# Fitting an antibody to a charged surface of Spt5

A charged protein surface is already well served by water, so a binder must repay each hydrogen bond it displaces and find what little nonpolar area there is to bury. That was the problem at this site on the transcription elongation factor Spt5 from Euryarchaeota, where a helix mixing acidic and basic side chains lay beside loops and strands.

Target sequence: MGIYAVKTTASQETTVADMLADRDNPGVLSALVPSDVTAYVLVEAEDENAVDRAIDRIPHAHSMVEGQTSMQEVEHFLTPKPSVSGVNEGDVVEIISGPFKGEKARIKRIDESSEEVTVELHESTVPIPVTVRGDHIRVLDSEER

Starting antibody Fv: VH: QVQLQESGPGLVAPSQSLSITCTVSGFSLTSSYVNWVRQPPGKGLEWLGMIDFDGDTGYNSALKSRLSISKDNSKSQVFLKMNSLHTDDTARYYCARKKFGALWYWGQGTTVTVSS VL: DIVLTQSPASLSASVGETVTITCRASGNVYNRLAWYQQKQGKSPQLLVYYGSNLADGVPSRFSGSGSGTQYSLKINSLQPDDFGSYYCQHGYDNTYTFGGGTKLEIK

The two are predicted to dock like this:
């Protein structure tokens, strides 16, 4: 039992993973498309032979990286990202859920442990801080601001 | 330890049939591919055919009408049969295990001479 | 069937030189391109698989490269043990073929 990296054509990672999942592949348990690395699929399998058989007729699967990947090397792909990942103080956001849905706001504070942000609403004449969950906001780009 | 060993007749008359057995160990034929390759004296390698883990076969198109590959998974044996032999079929015959698109493990080969 | 055109057919070189052998395919081989070394009287031995991956125990002075229909095997700093015959091979979807071979001889 191990985790193996399969090199793929860039942008075909999901196609390869789907073929691995949709076919009867003895000895293959799961396939994961890592979010931070392009052109690879991670495959949980019984051994290298199971991976070899599974990818043999998948054109966009180009090779297997020799040897299995340790759980430590894979853990960051399996660890859920905090809902506040990718946001910074000063970012302009839209609130997408709750009683302030649709309002624009600026992030004043980020609490990574609780996965919440404190924002100030743009249209308030008095600074009103509101604490919302990180998954209840969307960071706006420069065109939306 | 992956091993493959070919066993064949040595000398065969023209127009007769050739039968070679490849006995394998260290891997299962139900999970692996086996290929047959030959090499005439002083010449290059020529692919003959293959059998996959499900028993599906592929053959060199120039030789397909004379070739048959089969296996017995329980005996760990792969069989090559070639009909209507010519003196040009004199060669060293190999079986080899495919892995990751390539032939990783080769037998020692067995020499077959086609001569009257 | 895919045809592999291997060149040169023969090559003379001295110990310490760098040589390159090429393999051109008549169609796309989907990166399933391998290189083998065969010494006189011995079975072939795998050097490179999937175009550029070195097989276990192969010295790093060997390297494979290429994509699509054009592939090369490069041998840096030739050693006495490197003289012999070299073959490229393709195999995809139950169809396989070899190149014509390159005989590498000591100058």
């Amino acid at each position: 039992m191990g985790i193996y990296a399969v090199k793929t054509t860039a942008s075909q990672e999901t196609t390869v993973a789907d073929m691995l999942a949709d076919r009867d592949n003895p000895g293959v348990l799961s396939a994961l498309v890592p979010s931070d690395v392009t052109a690879y699929v991670l495959v949980e399998a019984e051994d290298e032979n199971a991976v070899d058989r599974a990818i043999d007729r998948i054109p966009h699967a180009h090779s297997m990286v020799e040897g299995q990947t340790s759980m430590q090397e894979v853990e960051h792909f399996l660890t859920p990202k905090p809902s506040v990942s990718g946001v910074n103080e000063g970012d302009v956001v839209e609130i997408i859920s709750g009683p302030f849905k649709g309002e624009k706001a600026r992030i004043k504070r980020i609490d990574e442990s609780s996965e919440e942000v404190t924002v100030e609403l743009h249209e308030s004449t008095v600074p009103i801080p509101v604490t919302v969950r990180g998954d209840h906001i969307r960071v706006l780009d420069s065109e939306e601001r | 330890q992956v091993q493959l060993q070919e066993s064949g007749p040595g000398l065969v008359a023209p127009s007769q049939s050739l039968s070679i057995t490849c006995t394998v160990s260290g891997f299962s034929l139900t999970s692996s591919y086996v290929n047959w390759v030959r090499q005439p004296p002083g010449k290059g390698l020529e692919w003959l055919g293959m059998i996959d883990f499900d028993g599906d076969t592929g053959y060199n198109s120039a030789l397909k009408s004379r070739l048959s590959i089969s296996k017995d998974n329980s005996k760990s044996q792969v069989f090559l049969k070639m009909n209507s032999l010519h003196t040009d079929d004199t060669a060293r015959y190999y079986c080899a295990r495919k892995k990751f698109g390539a032939l990783w493990y080769w037998g020692q080969g067995t020499t077959v001479t086609v001569s009257s | 069937d895919i045809v592999l055109t291997q060149s040169p057919a023969s090559l003379s070189a001295s110990v310490g030189e760098t040589v390159t052998i090429t393999c051109r395919a008549s169609g796309n081989v989907y990166n399933r391109l391998a290189w083998y070394q065969q010494k006189q009287g011995k079975s072939p031995q795998l050097l490179v698989y999937y175009g550029s991956n070195l097989a276990d125990g192969v010295p790093s002075r060997f390297s494979g490269s290429g994509s699509g229909t054009q592939y090369s095997l490069k041998i840096n700093s030739l050693q006495p043990d490197d003289f012999g015959s070299y073959y490229c091979q393709h195999g995809y979807d139950n169809t396989y073929t070899f190149g014509g071979g390159t005989k590498l001889e000591i100058k």

Numbering is sequential along each chain and follows no antibody scheme. Binder residues are labelled VH or VL, and all others belong to the target. Every structure and outcome below was computed, and none was measured in an experiment.

## Round 1: VH S31→D

In CDR-H1, VH S31 hydrogen-bonded to target R53 through its backbone. The substitution was predicted to improve binding and was carried forward. Aspartate kept the same bond, and its negative charge may have suited the nearby arginine. Elsewhere, VH F100 gained contact with target I55.

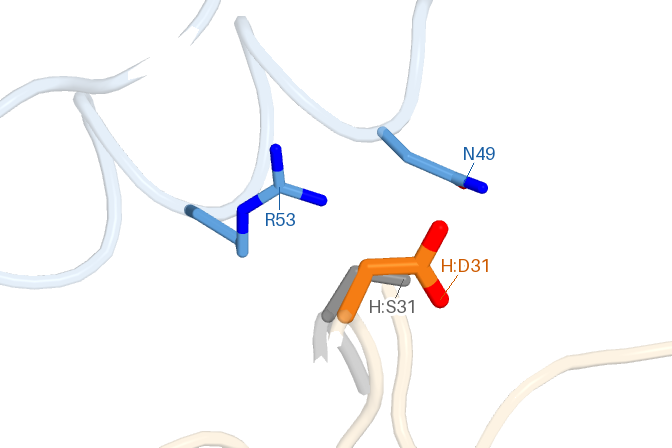
VH S31→D is shown beside target N49 and R53, with the old side chain gray, the new one orange and target residues blue. Here and below, any dashes link polar atoms that lie close in one sampled model; the discussion ignores those that don't recur across predictions.

## Round 2: VH F100→A / VL Y30→N / VL R32→K / VL N53→S

VH F100, in CDR-H3, rested against target D52, I55 and M64. In CDR-L1, VL Y30 lay on P59 and VL R32 bonded to the target backbone between I55 and A61, while VL N53 of CDR-L2 grazed S63.

The variant greatly underperformed the best design so far in silico. No reliable pose emerged, so the loss of aromatic packing and of arginine's branched hydrogen bonding were only candidate causes.

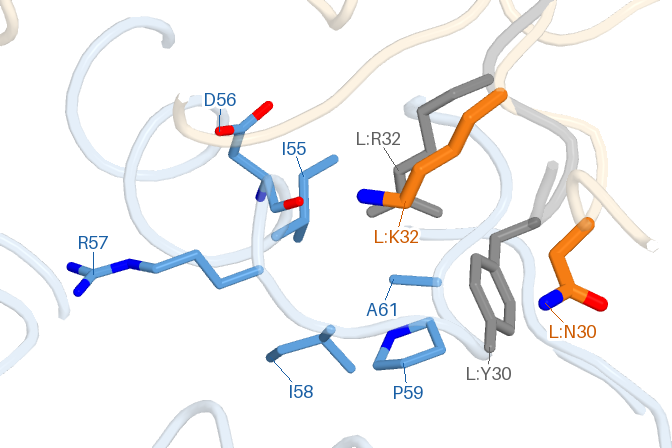
VL R32→K / VL Y30→N is overlaid on the earlier design's pose, near target I55, D56, R57, I58, P59 and A61.

## Round 3: VH F100→L

Here only the ring touching target D52, I55 and M64 was replaced. The change was predicted to impair binding. Leucine retained the backbone hydrogen bond and most of the packing but no longer reached I55, suggesting that side-chain size and shape mattered as well as hydrophobicity.

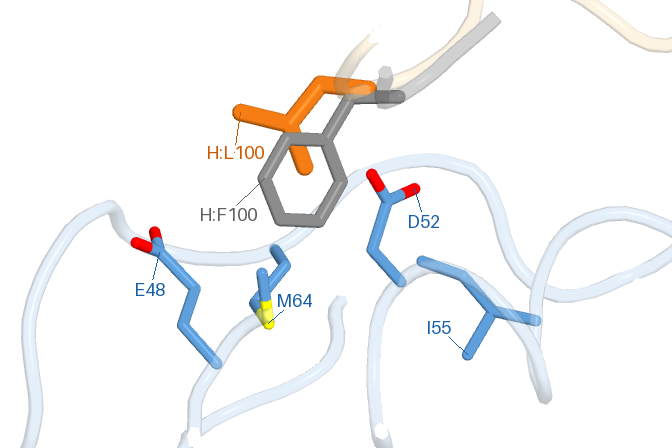
VH F100→L appears with target E48, D52, I55 and M64.

## Round 4: VH F100→I / VH G101→I / VL Y30→L / VL Y92→A

Next to the ring of VH F100, VH G101 skimmed target D52 and D56. VL Y30 touched P59, and VL Y92 of CDR-L3 lay against R57 and bonded to its backbone. Together the substitutions were predicted to impair binding severely. The complex could not be modelled with confidence, and no single change could be blamed.

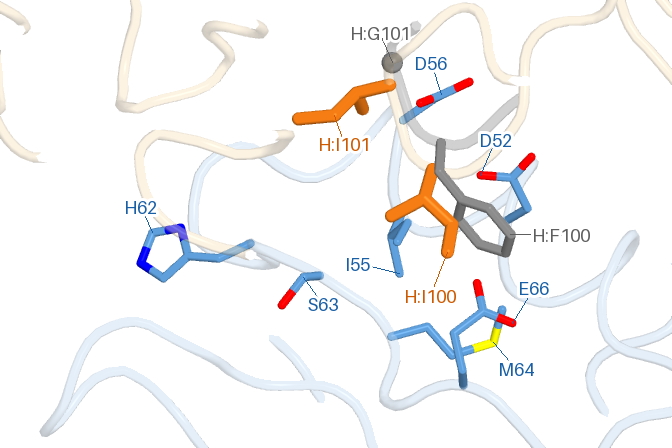
VH F100→I / VH G101→I is drawn with target D52, I55, D56, H62, S63, M64 and E66.

## Round 5: VH D54→R / VH K98→T / VL N31→D / VL Y92→Q

VH D54, in CDR-H2, had no lasting partner, whereas VH K98 of CDR-H3 formed a salt bridge with target D56. VL N31 brushed H62, and VL Y92 engaged R57. This combination outperformed the round 1 design in silico, and all four substitutions were kept.

The pose shifted. VL Q92 bonded to the backbone of target I55, I58 and A61, a task suited to an amide that both donates and accepts hydrogen bonds. VH R54 reached D24 and N25, despite lying near the like-charged R57, and VH Y33 settled against the helix. These gains may have outweighed the lost salt bridge and lost bonds to N49 and R53. Neither VH T98 nor VL D31 made a persistent contact.

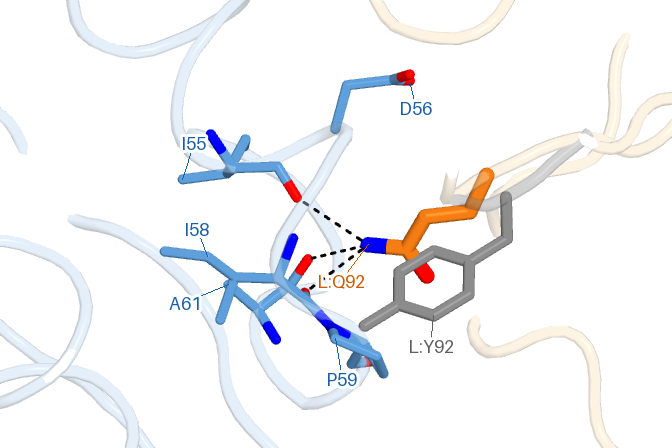
VL Y92→Q is shown near target I55, D56, I58, P59 and A61, with the old binder overlaid on the new pose.

## Round 6: VH F100→K / VL Y30→S / VL D31→F / VL Y49→M

VH F100 now lay against target E48, D52 and M64, and VL Y30 against H62. VL D31 was unengaged, while framework residue VL Y49 hydrogen-bonded to E66. In silico, the variant underperformed by a wide margin and yielded no trustworthy pose. Placing lysine near the target's acids was apparently not enough to offset the combined changes.

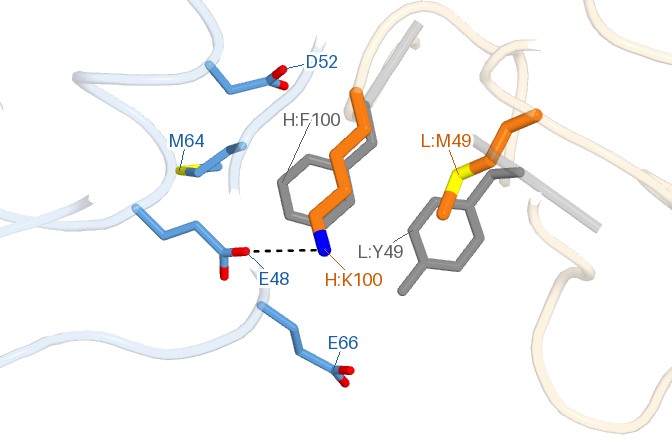
VH F100→K / VL Y49→M appears beside target E48, D52, M64 and E66.

## Round 7: VL N28→R / VL Y30→N / VL D31→F / VL S52→G

Of these CDR-L1 and CDR-L2 residues, only VL Y30 had a consistent partner, target H62. The set was predicted to impair binding greatly. Yet VL N30 bonded to the P59 backbone, and VL F31 touched H62 and V126. Contacts elsewhere with N25, R57 and P59 disappeared, so the added packing may have come at the expense of the overall fit.

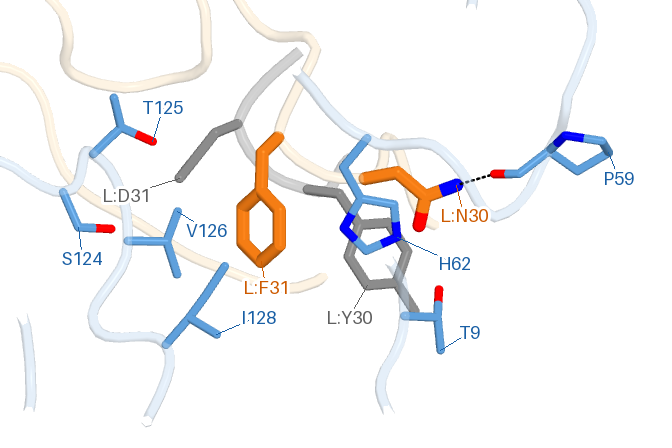
VL D31→F / VL Y30→N is drawn with target residues including P59, H62, T125 and V126.

## Round 8: VL Y49→Q

This round altered only the framework tyrosine that bonded to target E66. The result badly underperformed the best design so far in silico. Glutamine made no lasting contact, probably because it lacked tyrosine's reach and rigidity. Several other contacts also lapsed, and a new salt bridge from VL D31 to target K7 did not compensate.

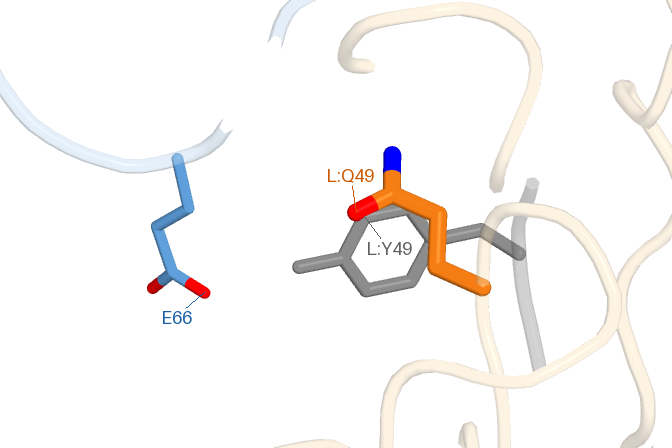
VL Y49→Q is shown with target E66.

## Round 9: VH R54→Y / VH F100→I / VL D31→T / VL Q92→A

VH R54 bonded to target D24 and N25, VH F100 covered the patch around M64, VL D31 had no partner, and VL Q92 held the backbone around I58. Replacing them was predicted to impair binding sharply. No dependable pose was found, plausibly because aromatic packing and backbone recognition were removed together.

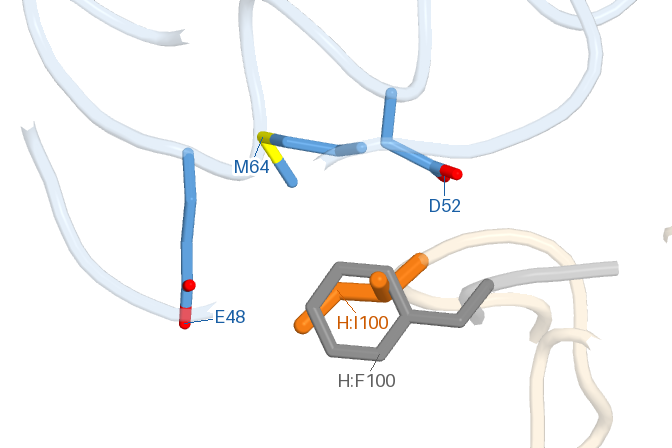
VH F100→I appears with target E48, D52 and M64.

## Round 10: VH G101→L

VH G101 made only glancing contact with target D52 and D56. With leucine there, the design underperformed heavily in silico. The new side chain pressed against D56, while VL R32 exchanged its salt bridge to that residue for backbone hydrogen bonds. Glycine had probably left the room that this charge pair needed.

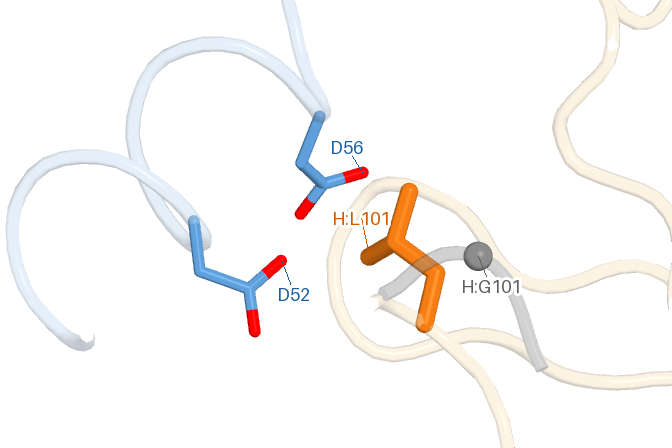
VH G101→L is drawn beside target D52 and D56.

## Round 11: VL N28→H / VL R32→S

VL N28 had no regular partner, but VL R32 paired with target D56, lay against H62 and bonded to its backbone. The two substitutions were predicted to impair binding severely, and the pose became uncertain. Losing the long, charged arginine was the likelier cause, although it was not tested alone.

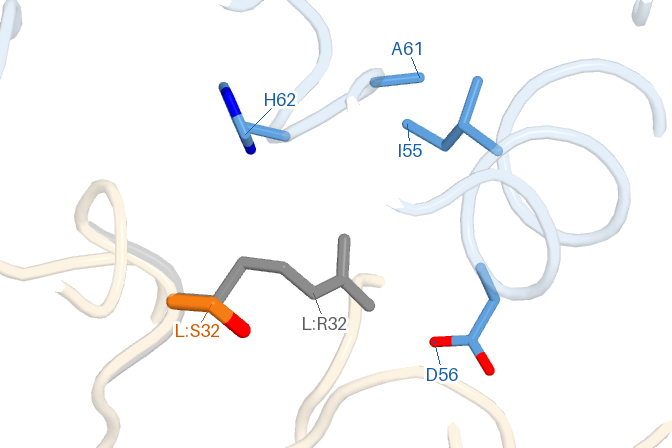
VL R32→S is overlaid on the earlier design's pose, beside target I55, D56, A61 and H62.

## Round 12: VH F53→L / VH R97→M

VH F53 of CDR-H2 rested on target P26 and R53, while VH R97 of CDR-H3 just reached N49. The pair underperformed in silico. Leucine kept R53 but lost P26, and methionine found no partner. The ring may have spanned helix and loop better, though either substitution could have contributed.

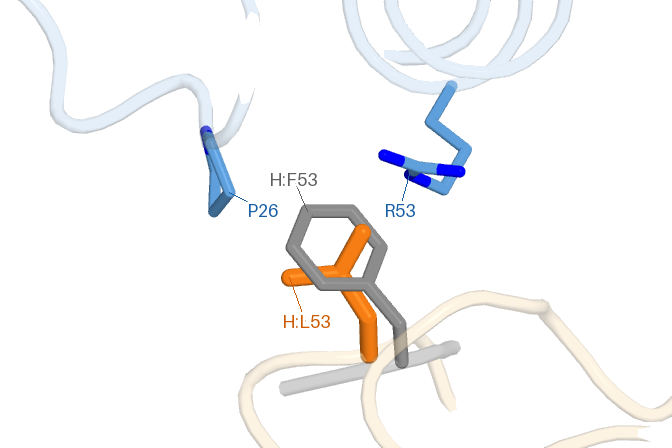
VH F53→L is shown with target P26 and R53.

## Round 13: VH D52→E / VH R54→Y / VH F100→Y / VL N53→I

VH D52 formed a salt bridge with target R57, and VH R54 bonded to D24 and N25. VH F100 touched target E48, D52 and M64, and VL N53 grazed E66. These changes were predicted to impair binding.

VH E52 kept the bridge, while VH Y54 and VH Y100 hydrogen-bonded to target D24 and E48, respectively. The local contacts did not explain the decline, although some contacts with target D56 and R57 were lost elsewhere.

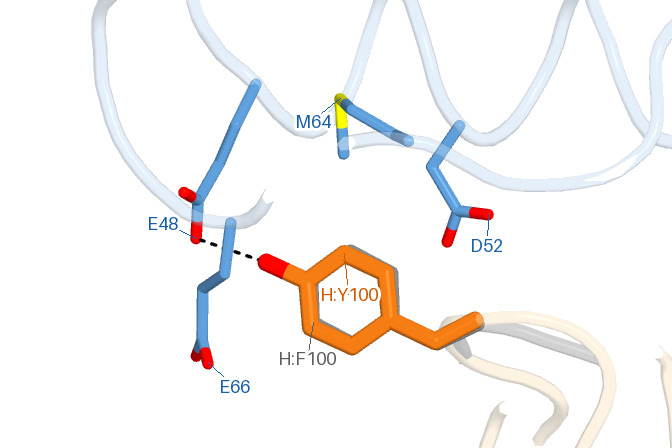
VH F100→Y appears with target E48, D52, M64 and E66.

## Round 14: VH G101→Y / VL Y96→K

VH G101 sat lightly against target D52 and D56, and VL Y96 of CDR-L3 hydrogen-bonded to D56. The variant greatly underperformed in silico. VH Y101 lay on D56 and bonded to the I55 backbone, but VL K96 hardly reached the acid, and VL R32 again lost its salt bridge. As in round 10, crowding around D56 was a plausible cause.

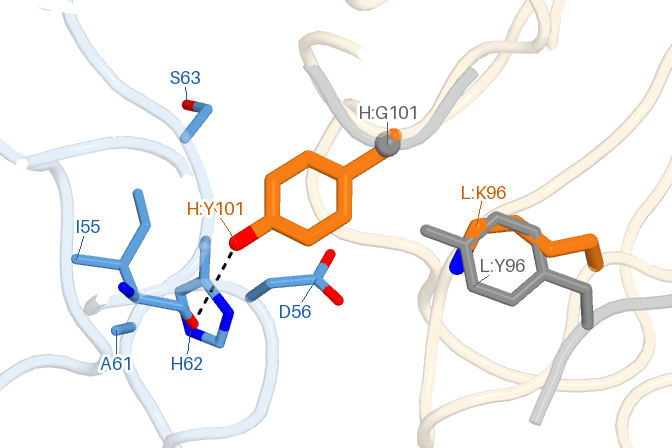
VH G101→Y / VL Y96→K is drawn with target I55, D56, A61, H62 and S63.

## Round 15: VL D93→G

In CDR-L3, VL D93 shared a main-chain hydrogen bond with target D56 and a salt bridge with R57. Removing its side chain was predicted to impair binding. Glycine kept the main-chain bond and added another bond to D56, so the cost probably came from the missing charge or a more flexible loop.

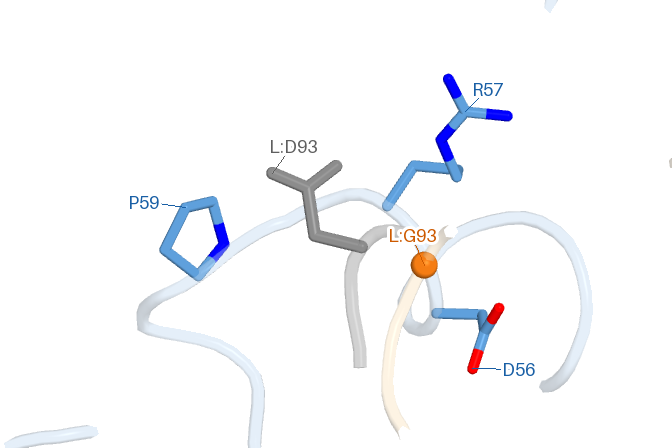
VL D93→G is shown near target D56, R57 and P59.

## Round 16: VH F53→R

The ring spanning target P26 and R53 was now changed alone. In silico, arginine underperformed it by a large margin. The new residue touched P26 and bonded to the D24 backbone, but it put a positive charge beside target R53, where repulsion probably replaced favorable packing.

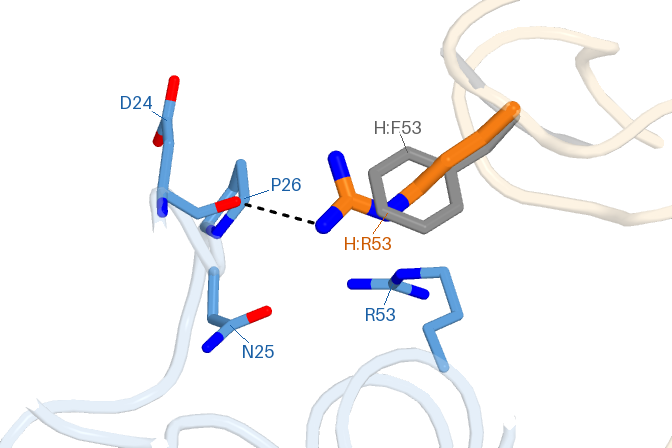
VH F53→R appears with target D24, N25, P26 and R53.

## Round 17: VH Y33→Q / VL N94→Y

VH Y33 of CDR-H1 lay across target R53, D56 and R57 and bonded to the R53 backbone. VL N94 of CDR-L3 touched R57. The pair outperformed the best design so far in silico and was retained.

VL Y94 both packed against R57 and hydrogen-bonded to it, whereas VH Q33 only brushed D56 and VH D52 lost its bridge to R57. A tyrosine approaching from VL may have suited that arginine better, but neither substitution was isolated.

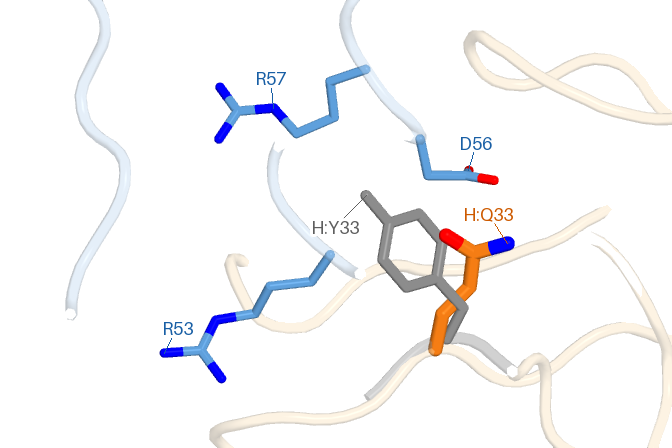
VH Y33→Q is drawn beside target R53, D56 and R57.

## The resulting design

The round 17 design was the best overall. It far outperformed the start in silico, and its interface was modelled with confidence. It carried VH S31→D / Y33→Q / D54→R / K98→T and VL N31→D / Y92→Q / N94→Y.

Final sequence: VH: QVQLQESGPGLVAPSQSLSITCTVSGFSLTDSQVNWVRQPPGKGLEWLGMIDFRGDTGYNSALKSRLSISKDNSKSQVFLKMNSLHTDDTARYYCARTKFGALWYWGQGTTVTVSS VL: DIVLTQSPASLSASVGETVTITCRASGNVYDRLAWYQQKQGKSPQLLVYYGSNLADGVPSRFSGSGSGTQYSLKINSLQPDDFGSYYCQHGQDYTYTFGGGTKLEIK

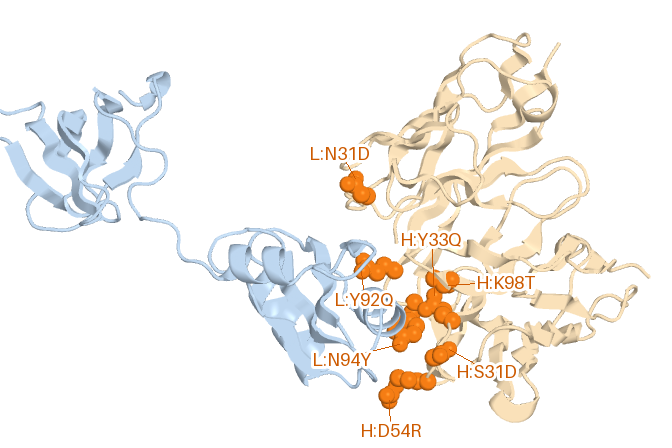
The whole final complex is shown with the target pale blue, the binder pale orange and side chains that differ from the start as orange spheres.

## What this target wants from a binder

The predictions favored phenylalanine at VH 100, against target E48, D52 and M64, and at VH 53, across P26, R53 and R57. Around target D56 they favored a polar network: arginine at VL 32 for a salt bridge, tyrosine at VL 96 for a hydrogen bond, and glycine at VH 101, apparently to leave room. Tyrosine was preferred at VL 49, facing E66. Aspartate was preferred at VH 31 and VL 93, although both hydrogen-bonded through their backbones in the final model.

Glutamine at VL 92 for the target backbone, tyrosine at VL 94 for R57, and arginine at VH 54, which finally formed a salt bridge with D24, were supported only as parts of combinations.

The predictions argued against bulk at VH 101, positive charge at VH 53, and giving up the rings at VH 100 or VL 49. They also gave little reward for a new contact that came at the expense of the surrounding network.